# Shaping a helical minibinder against a cold-shock domain

The target is a cold-shock domain (CSD) protein from Nocardiopsis, a member of a family known for binding single-stranded nucleic acids.

Target sequence: MKGKVKWFDTEARYGFIAPDNGGDEVFVHDSGIKFPCSGLLEPGQQVEFELVEADRGPHAQRVRVLEEQRGQ

The site lies across the target's strands, where Trp7, Tyr14, Phe16 and Phe27 form an aromatic patch. Around it are Asp9, Glu11, Ala12 and Arg13, the neighbouring His29, Asp30 and Ser31, and a stretch from Arg56 to His59. The binder has 85 residues in three helices and meets this site mainly with helices 1 and 2.

Starting binder: SKEEVEKLLEEAYEIMEEFFYLKRQLDKEKEETEEIRRKKEELEAIKKDIRKTIREIRKASPEEAKKKLASAEVARRRMRRIVAQ

In silico complex, binder last:
Amino acid sequence: MKGKVKWFDTEARYGFIAPDNGGDEVFVHDSGIKFPCSGLLEPGQQVEFELVEADRGPHAQRVRVLEEQRGQ
Amino acid sequence: SKEEVEKLLEEAYEIMEEFFYLKRQLDKEKEETEEIRRKKEELEAIKKDIRKTIREIRKASPEEAKKKLASAEVARRRMRRIVAQ
Repeated sequence: MKGKVKWFDTEARYGFIAPDNGGDEVFVHDSGIKFPCSGLLEPGQQVEFELVEADRGPHAQRVRVLEEQRGQ
Repeated sequence: SKEEVEKLLEEAYEIMEEFFYLKRQLDKEKEETEEIRRKKEELEAIKKDIRKTIREIRKASPEEAKKKLASAEVARRRMRRIVAQ
């Protein structure tokens, strides 16, 4: 599944992904982010992820950044 | 070890995710009364504490992380009470 990082708190390392299919925003935290992305995301990054259903709502696992660098 | 701290972090992230769930419930209220606004302010203050706790757990020994998680569990119960009022 693909989506775009809506926001990510780099100090606490959690945030939300907006799915490309227009579904509900999906919670993500650093243990769900694949190397080599170092467990950090930036707003606007294109990602591929697995949607995992959980008790409190869906969250993302195996998140991988797909975009080339946005520049400097 | 690192694995123990990571398990405790996952529990703390579940508490943070619950904040967003409870906040979404308040955001669904069609009419934003003063009571709803005050509840949102109280939740935001608690979120700040949980966020700080997550940061501290990431750097803590397993024993320290357990103590930090216990305080986050208290915060989770407070959030639930605020929304239920």

All structures and binding effects described here come from computation rather than measurement. Every mutation is in the binder, and each mutant is compared with the template, the best design up to that point.

## Helices 1 and 2 beside the aromatic patch

The first mutant changes glutamate 17 to glutamine, and the model predicts improved binding. In helix 1, Glu17 rests against the target's Phe27. Gln17 keeps that contact and adds hydrogen bonding to the backbone of the target's Gly57 and Pro58. An amide can donate hydrogen bonds where a carboxylate only accepts them, and it is easier to bury beside an aromatic ring, which plausibly explains the gain. This mutant becomes the template.

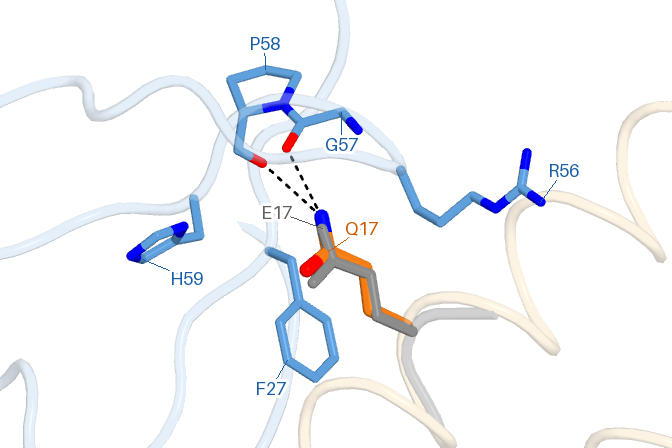
Glutamate 17 to glutamine near the target's Phe27, Gly57 and Pro58, with the old side chain gray, the new one orange and target residues blue. Only one of the repeated predictions is pictured each time, with dashes for its possible hydrogen bonds; the discussion ignores those that don't recur across predictions.

Changing arginine 51 to glycine and arginine 58 to lysine gives a mutant that may well bind far less tightly than the template. In helix 2, Arg51 forms salt bridges with the target's Asp9 and Glu11, while Arg58 pairs with the target's Asp30 and lies against its Arg13 despite their shared charge. The model cannot place the mutant reliably. Glycine removes a charged side chain and tends to destabilize helices, and lysine has a shorter reach than arginine, so either could contribute. The template stays.

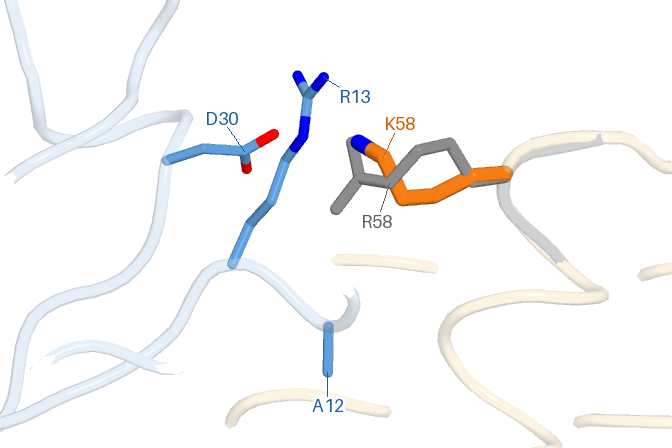
Arginine 58 to lysine, overlaid on the template's pose, with the target's Ala12, Arg13 and Asp30.

Mutating isoleucine 54 to valine and arginine 80 to lysine is predicted to make a looser binder. Ile54, in helix 2, fits against the target's Ala12, which the shorter valine only grazes. Arg80, in helix 3, lies near the target's Arg56, whereas Lys80 makes no lasting contact. Easing that repulsion should do little harm, so lost packing is the likelier cause, though the pair does not isolate it. Neither mutation is kept.

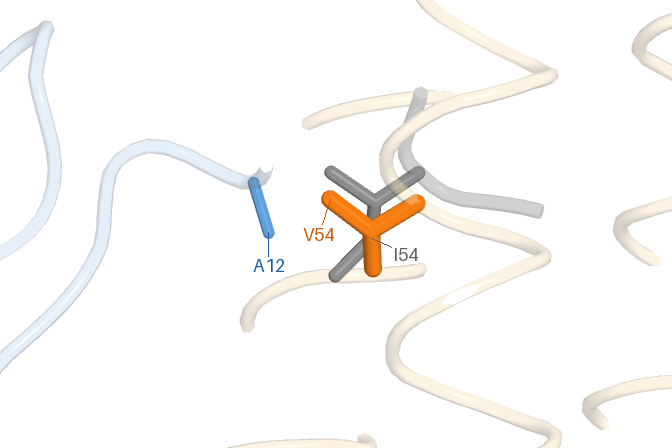
Isoleucine 54 to valine beside the target's Ala12.

The next mutant combines arginine 24 to isoleucine with isoleucine 54 to asparagine. Of the two designs, the template is the better predicted binder by a wide margin, and it is retained. Arg24, in helix 1, only brushes the target's Phe16 and Glu25, while Ile54 supplies nonpolar contact with the target's Ala12. No dependable arrangement emerges for the mutant. A polar amide probably suits alanine's methyl group poorly, but the change at 24 may also matter.

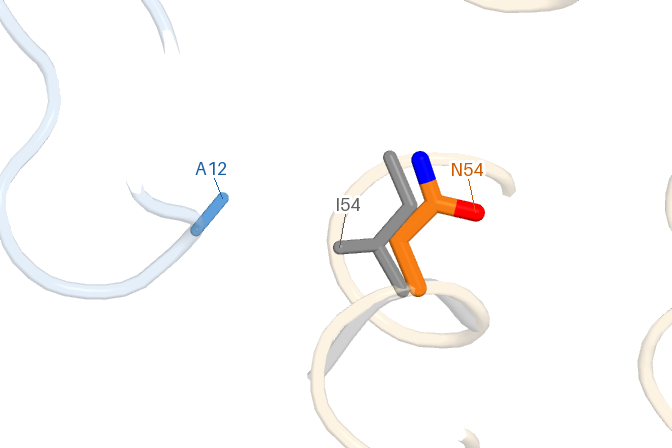
Isoleucine 54 to asparagine, overlaid on the template's pose, with the target's Ala12.

## The rim and the surrounding surface

Consider glutamate 6 to arginine together with arginine 55 to lysine. The pair is predicted to help binding. Near the start of helix 1, Glu6 has no stable partner, and Arg6 just reaches the target's Ser31. In helix 2, Lys55 preserves the packing of Arg55 against the target's Glu11 and Ala12, along with the salt bridge to that glutamate. The binder's Glu10 loses its hydrogen bond to the target's Ser31. These contacts do not readily explain the gain, although a positive charge may be more welcome near the target's Asp30. Both mutations enter the template.

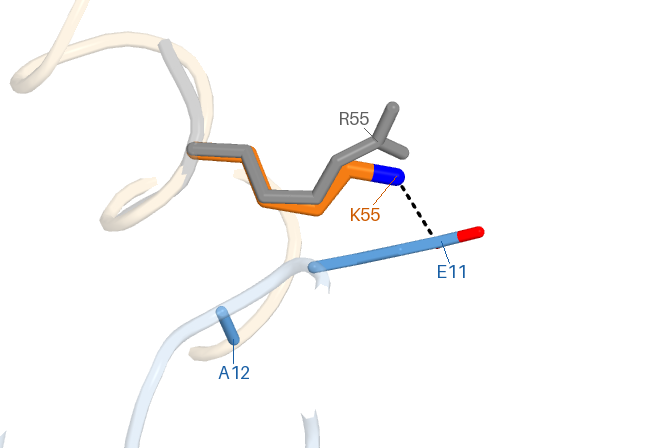
Arginine 55 to lysine beside the target's Glu11 and Ala12.

Against this template, glutamate 10 to asparagine with lysine 28 to arginine is computed to be stronger. Glu10 leans on the target's Ser31, whereas Asn10 hydrogen bonds to it. The binder's Arg6 also settles in, forming a salt bridge with the target's Asp30 and both packing and hydrogen bonding with its Ser31. Removing a negative charge one helical turn away may free the arginine to face the target. Position 28, farther along helix 1, makes no persistent contact with either side chain, but its share cannot be separated. Both mutations are carried forward.

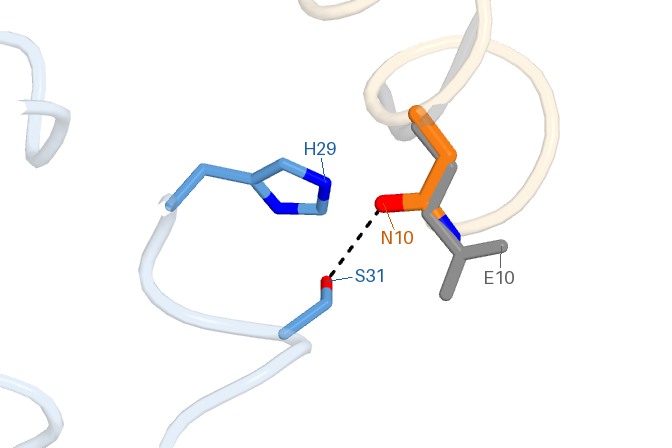
Glutamate 10 to asparagine near the target's His29 and Ser31.

For glutamate 11 to arginine with lysine 66 to arginine, the model reports essentially unaltered binding. These binder positions, in helices 1 and 3, have no regular contact with the target before or after. Even a charge reversal appears to matter little without a partner nearby, and the template is unchanged.

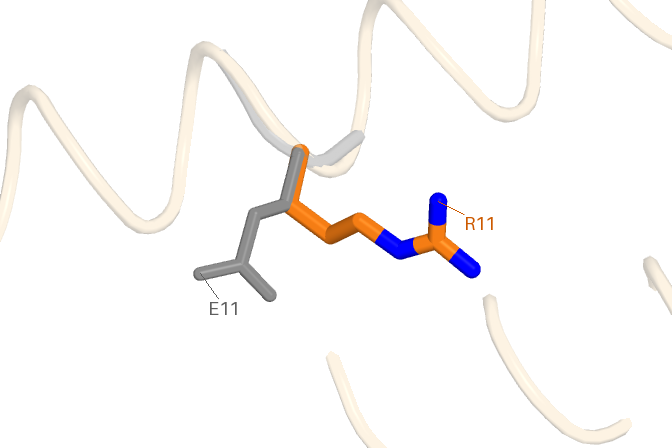
Glutamate 11 to arginine in the binder, with no target residue near enough to draw.

On its own, leucine 43 to alanine may well bind about as tightly as the template. Neither side chain at this helix 2 position engages the target. Elsewhere, Gln17 gains contact with the target's His59 and Ile54 with its Tyr14, while Arg6 stops packing against its Ser31. These shifts bring no clear net benefit, so Leu43 stays.

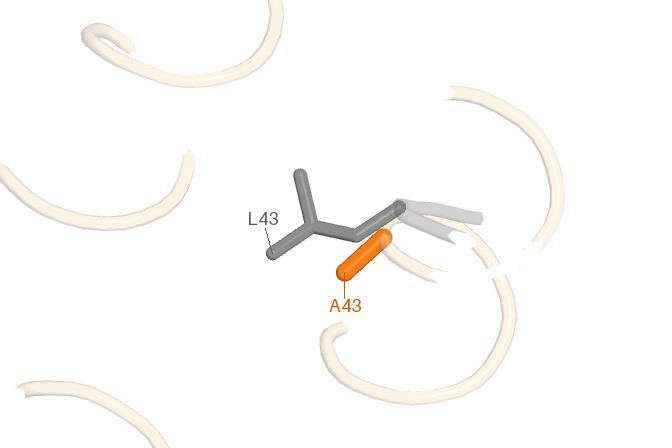
Leucine 43 to alanine, with no target residue within drawing range.

Lysine 7 to arginine likely makes the binder neither tighter nor looser. The position adjoins Arg6 in helix 1, but adjacent residues in a helix point in different directions, and neither lysine nor arginine here holds a contact with the target. The mutation is not adopted.

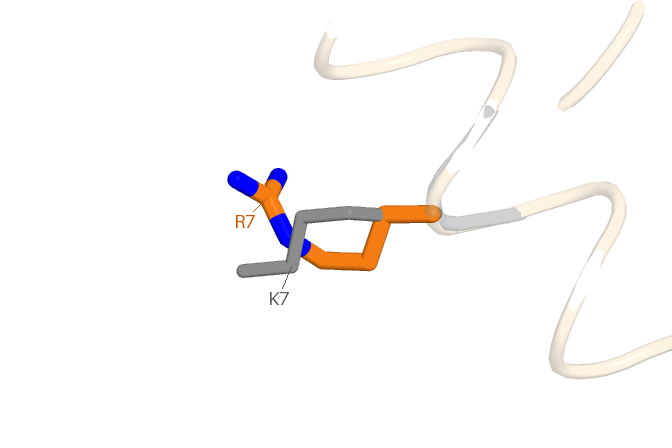
Lysine 7 to arginine, with no target residue close by.

## The central face and the helices around it

Between the template and a mutant carrying phenylalanine 20 to lysine and lysine 47 to arginine, the prediction strongly favors the template. Phe20, in helix 1, nestles among the target's Trp7, Tyr14, Phe16 and Phe27, whereas Lys47, in helix 2, only skims its Tyr14. The mutant's position on the target is uncertain. Replacing a sheltered ring with a flexible, charged chain probably sacrifices hydrophobic packing and incurs a cost for shedding water. That is the likelier explanation, though the mutations are not tested apart. Both are discarded.

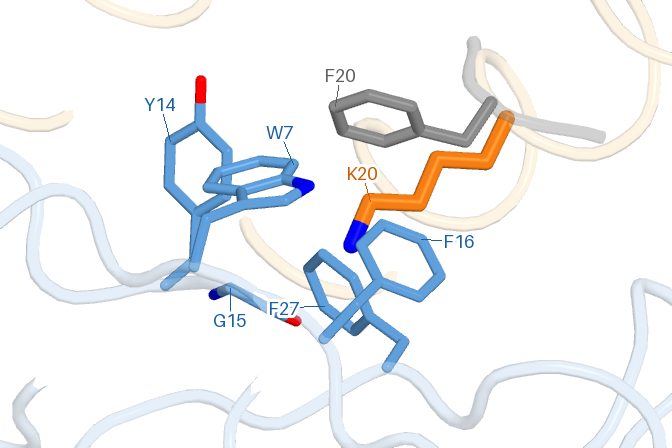
Phenylalanine 20 to lysine, overlaid on the template's pose, with the target's Trp7, Tyr14, Phe16 and Phe27.

Now take isoleucine 15 to alanine, which is predicted to hurt binding greatly. Neither residue at this helix 1 position has a sustained contact with the target, yet the binder's Glu18 loses its packing and salt bridge with the target's Arg56. The binder's Glu14 touches that arginine instead, and Arg80 is no longer close to it. Ile15 may support the packing between the binder's own helices and so help position the binding face. It remains in the template.

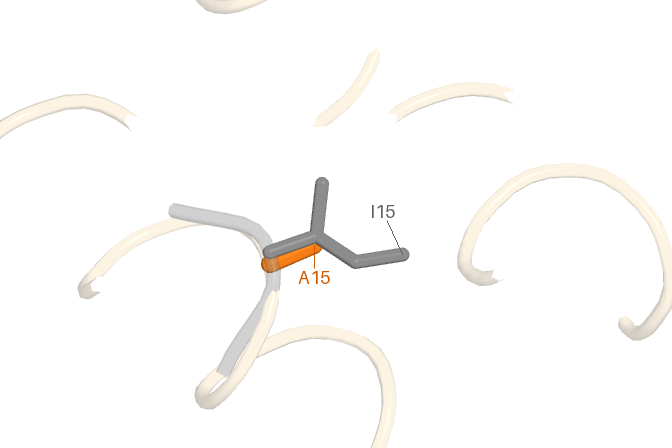
Isoleucine 15 to alanine, with no target residue near enough to show.

Compared with the template, glutamine 17 to phenylalanine with isoleucine 54 to aspartate is predicted to be much weaker. Gln17 contacts the target's Phe27 and hydrogen bonds to its Gly57 and Pro58 backbone, and Ile54 covers its Ala12. The mutant yields no trustworthy complex. Phenylalanine cannot supply those hydrogen bonds, and aspartate brings negative charge to a nonpolar contact near the target's Glu11. Either could be costly, and neither is retained.

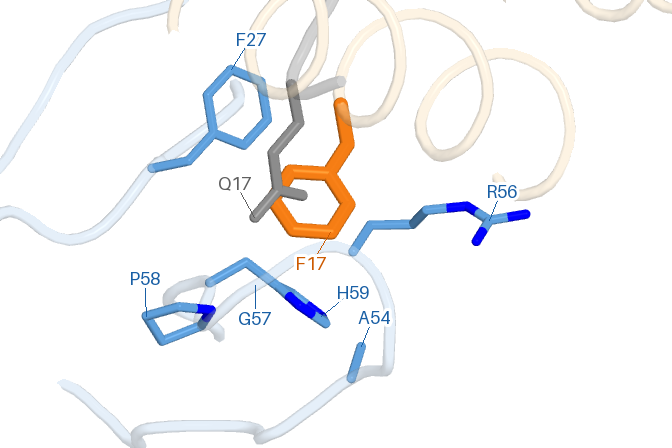
Glutamine 17 to phenylalanine among the target's Phe27, Arg56, Gly57, Pro58 and His59.

For isoleucine 15 to alanine with serine 61 to asparagine, the model indicates impaired binding. Neither position 15 nor the loop position 61 engages the target in either design. Tyr21 gains contact with the target's Gly57 and Arg24 hydrogen bonds to its Glu25 backbone, but Arg76 approaches its like-charged Arg56 and Arg6 loses the hydrogen bond to its Ser31. Such scattered changes fit an indirect role for Ile15. The template stands.

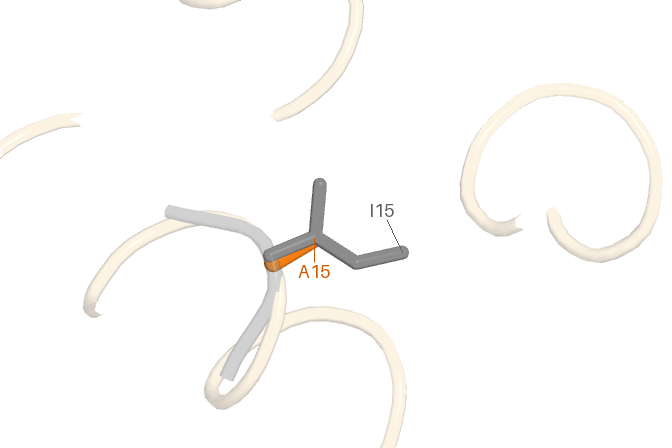
Isoleucine 15 to alanine in the mutant that also carries Asn61, with no target residue in range.

By itself, glutamate 41 to lysine may well leave binding about where it is. This helix 2 position finds no steady partner on the target with either charge, which probably explains the indifference. Glu41 is kept.

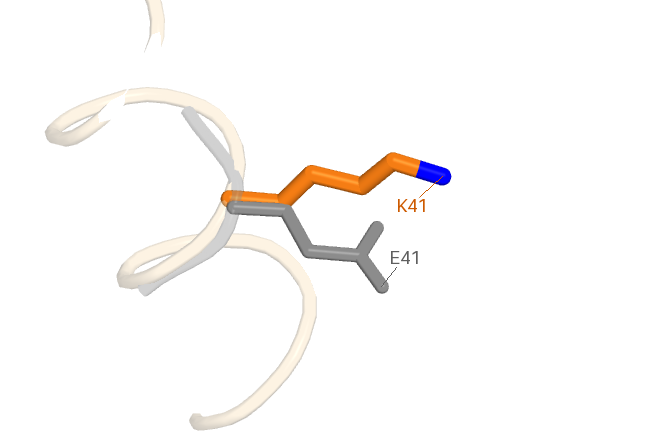
Glutamate 41 to lysine, with no target residue close enough to appear.

Mutating tyrosine 13 to aspartate and isoleucine 54 to leucine likely makes a far looser binder. In helix 1, Tyr13 hydrogen bonds to the backbone of the target's Ala12 and Arg13 and lies against its Arg13, Tyr14 and His29. The model finds no convincing placement for the mutant. Aspartate lacks both the ring and the reach of tyrosine. Leucine stays hydrophobic, but its different branching may fit the target's Ala12 less well, so the loss cannot be assigned to one mutation. Both are set aside.

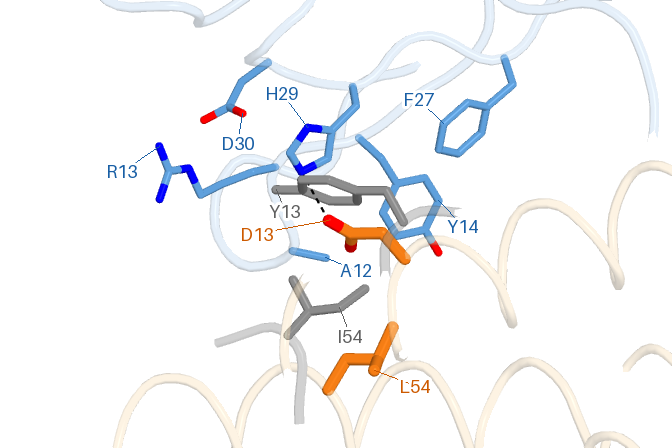
Tyrosine 13 to aspartate and isoleucine 54 to leucine, with the target's Ala12, Arg13, Tyr14 and His29.

When isoleucine 15 to alanine accompanies arginine 51 to histidine, the better predicted binder is the template. His51 touches and hydrogen bonds to the target's Tyr14, but gives up the salt bridges of Arg51 to its Asp9 and Glu11. Ala15 again makes no direct contact. Gln17 picks up the target's His59 and Tyr21 its Gly57, while Glu18 loses the salt bridge to its Arg56 and Arg6 the packing on its Ser31. Since Ala15 alone is predicted to be damaging, the effect of histidine is unresolved. The template is unchanged.

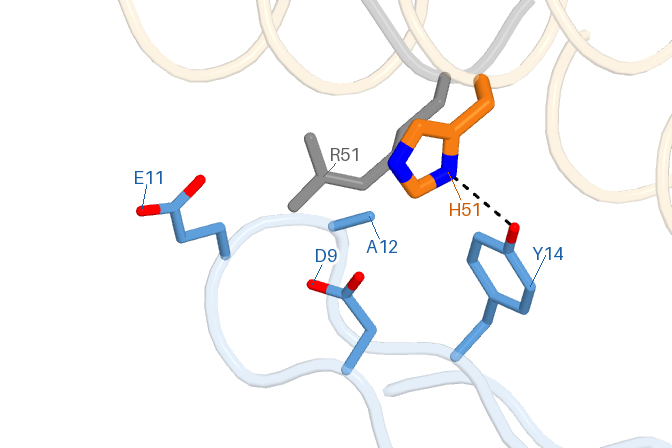
Arginine 51 to histidine near the target's Asp9, Glu11, Ala12 and Tyr14.

Consider isoleucine 15 to alanine with lysine 68 to leucine, a combination predicted to hurt binding severely. Neither position 15 nor position 68, in helix 3, keeps contact with the target before or after. Arg6 loses its hydrogen bond to the target's Ser31, which hardly explains so large a drop. Every mutant containing Ala15 fares worse than the template, consistent with a structural role for isoleucine. Neither mutation is adopted.

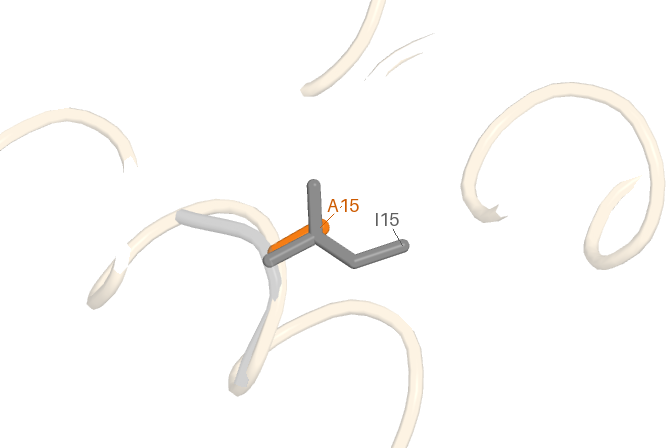
Isoleucine 15 to alanine in the mutant that also carries Leu68, with no target residue near enough to draw.

## The interface as a whole

The best design overall is the template carrying Arg6, Asn10, Gln17, Arg28 and Lys55. It is predicted to bind far better than the starting design, and its interface is modelled with confidence.

Final binder: SKEEVRKLLNEAYEIMQEFFYLKRQLDREKEETEEIRRKKEELEAIKKDIRKTIKEIRKASPEEAKKKLASAEVARRRMRRIVAQ

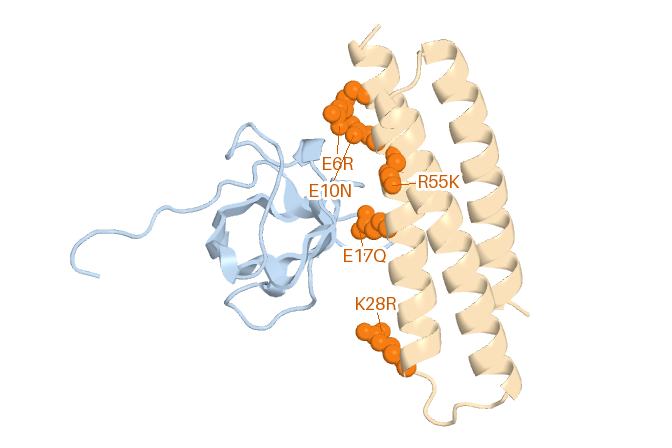
The final complex, with the target pale blue, the binder pale orange and side chains that differ from the start as orange spheres.

The predictions favor a nonpolar and aromatic center on helix 1: Phe20 in the target's aromatic patch, Met16 against its Tyr14 and Phe27, and Tyr13 supplying both a ring and hydrogen bonds to its backbone. At position 17 they favor a neutral amide over a carboxylate, the one gain traced to a single mutation. On helix 2, isoleucine at 54 appears to suit the target's Ala12, although every alternative comes paired with another change.

Around this center, the favored side chains complement the target's polar groups. Arg51 and Lys55 meet its acidic Asp9 and Glu11 region, Arg6 and Arg58 meet its Asp30, Asn10 hydrogen bonds to its Ser31, and Glu18 and Tyr21 engage its Arg56. The predictions argue against putting charge at 13, 20 or 54, stripping the positive side chains from the contact face of helix 2, or shrinking Ile15, which seems to matter without touching the target. Charge changes at positions with no target partner, such as the binder's 11 and 41, offer little predicted benefit.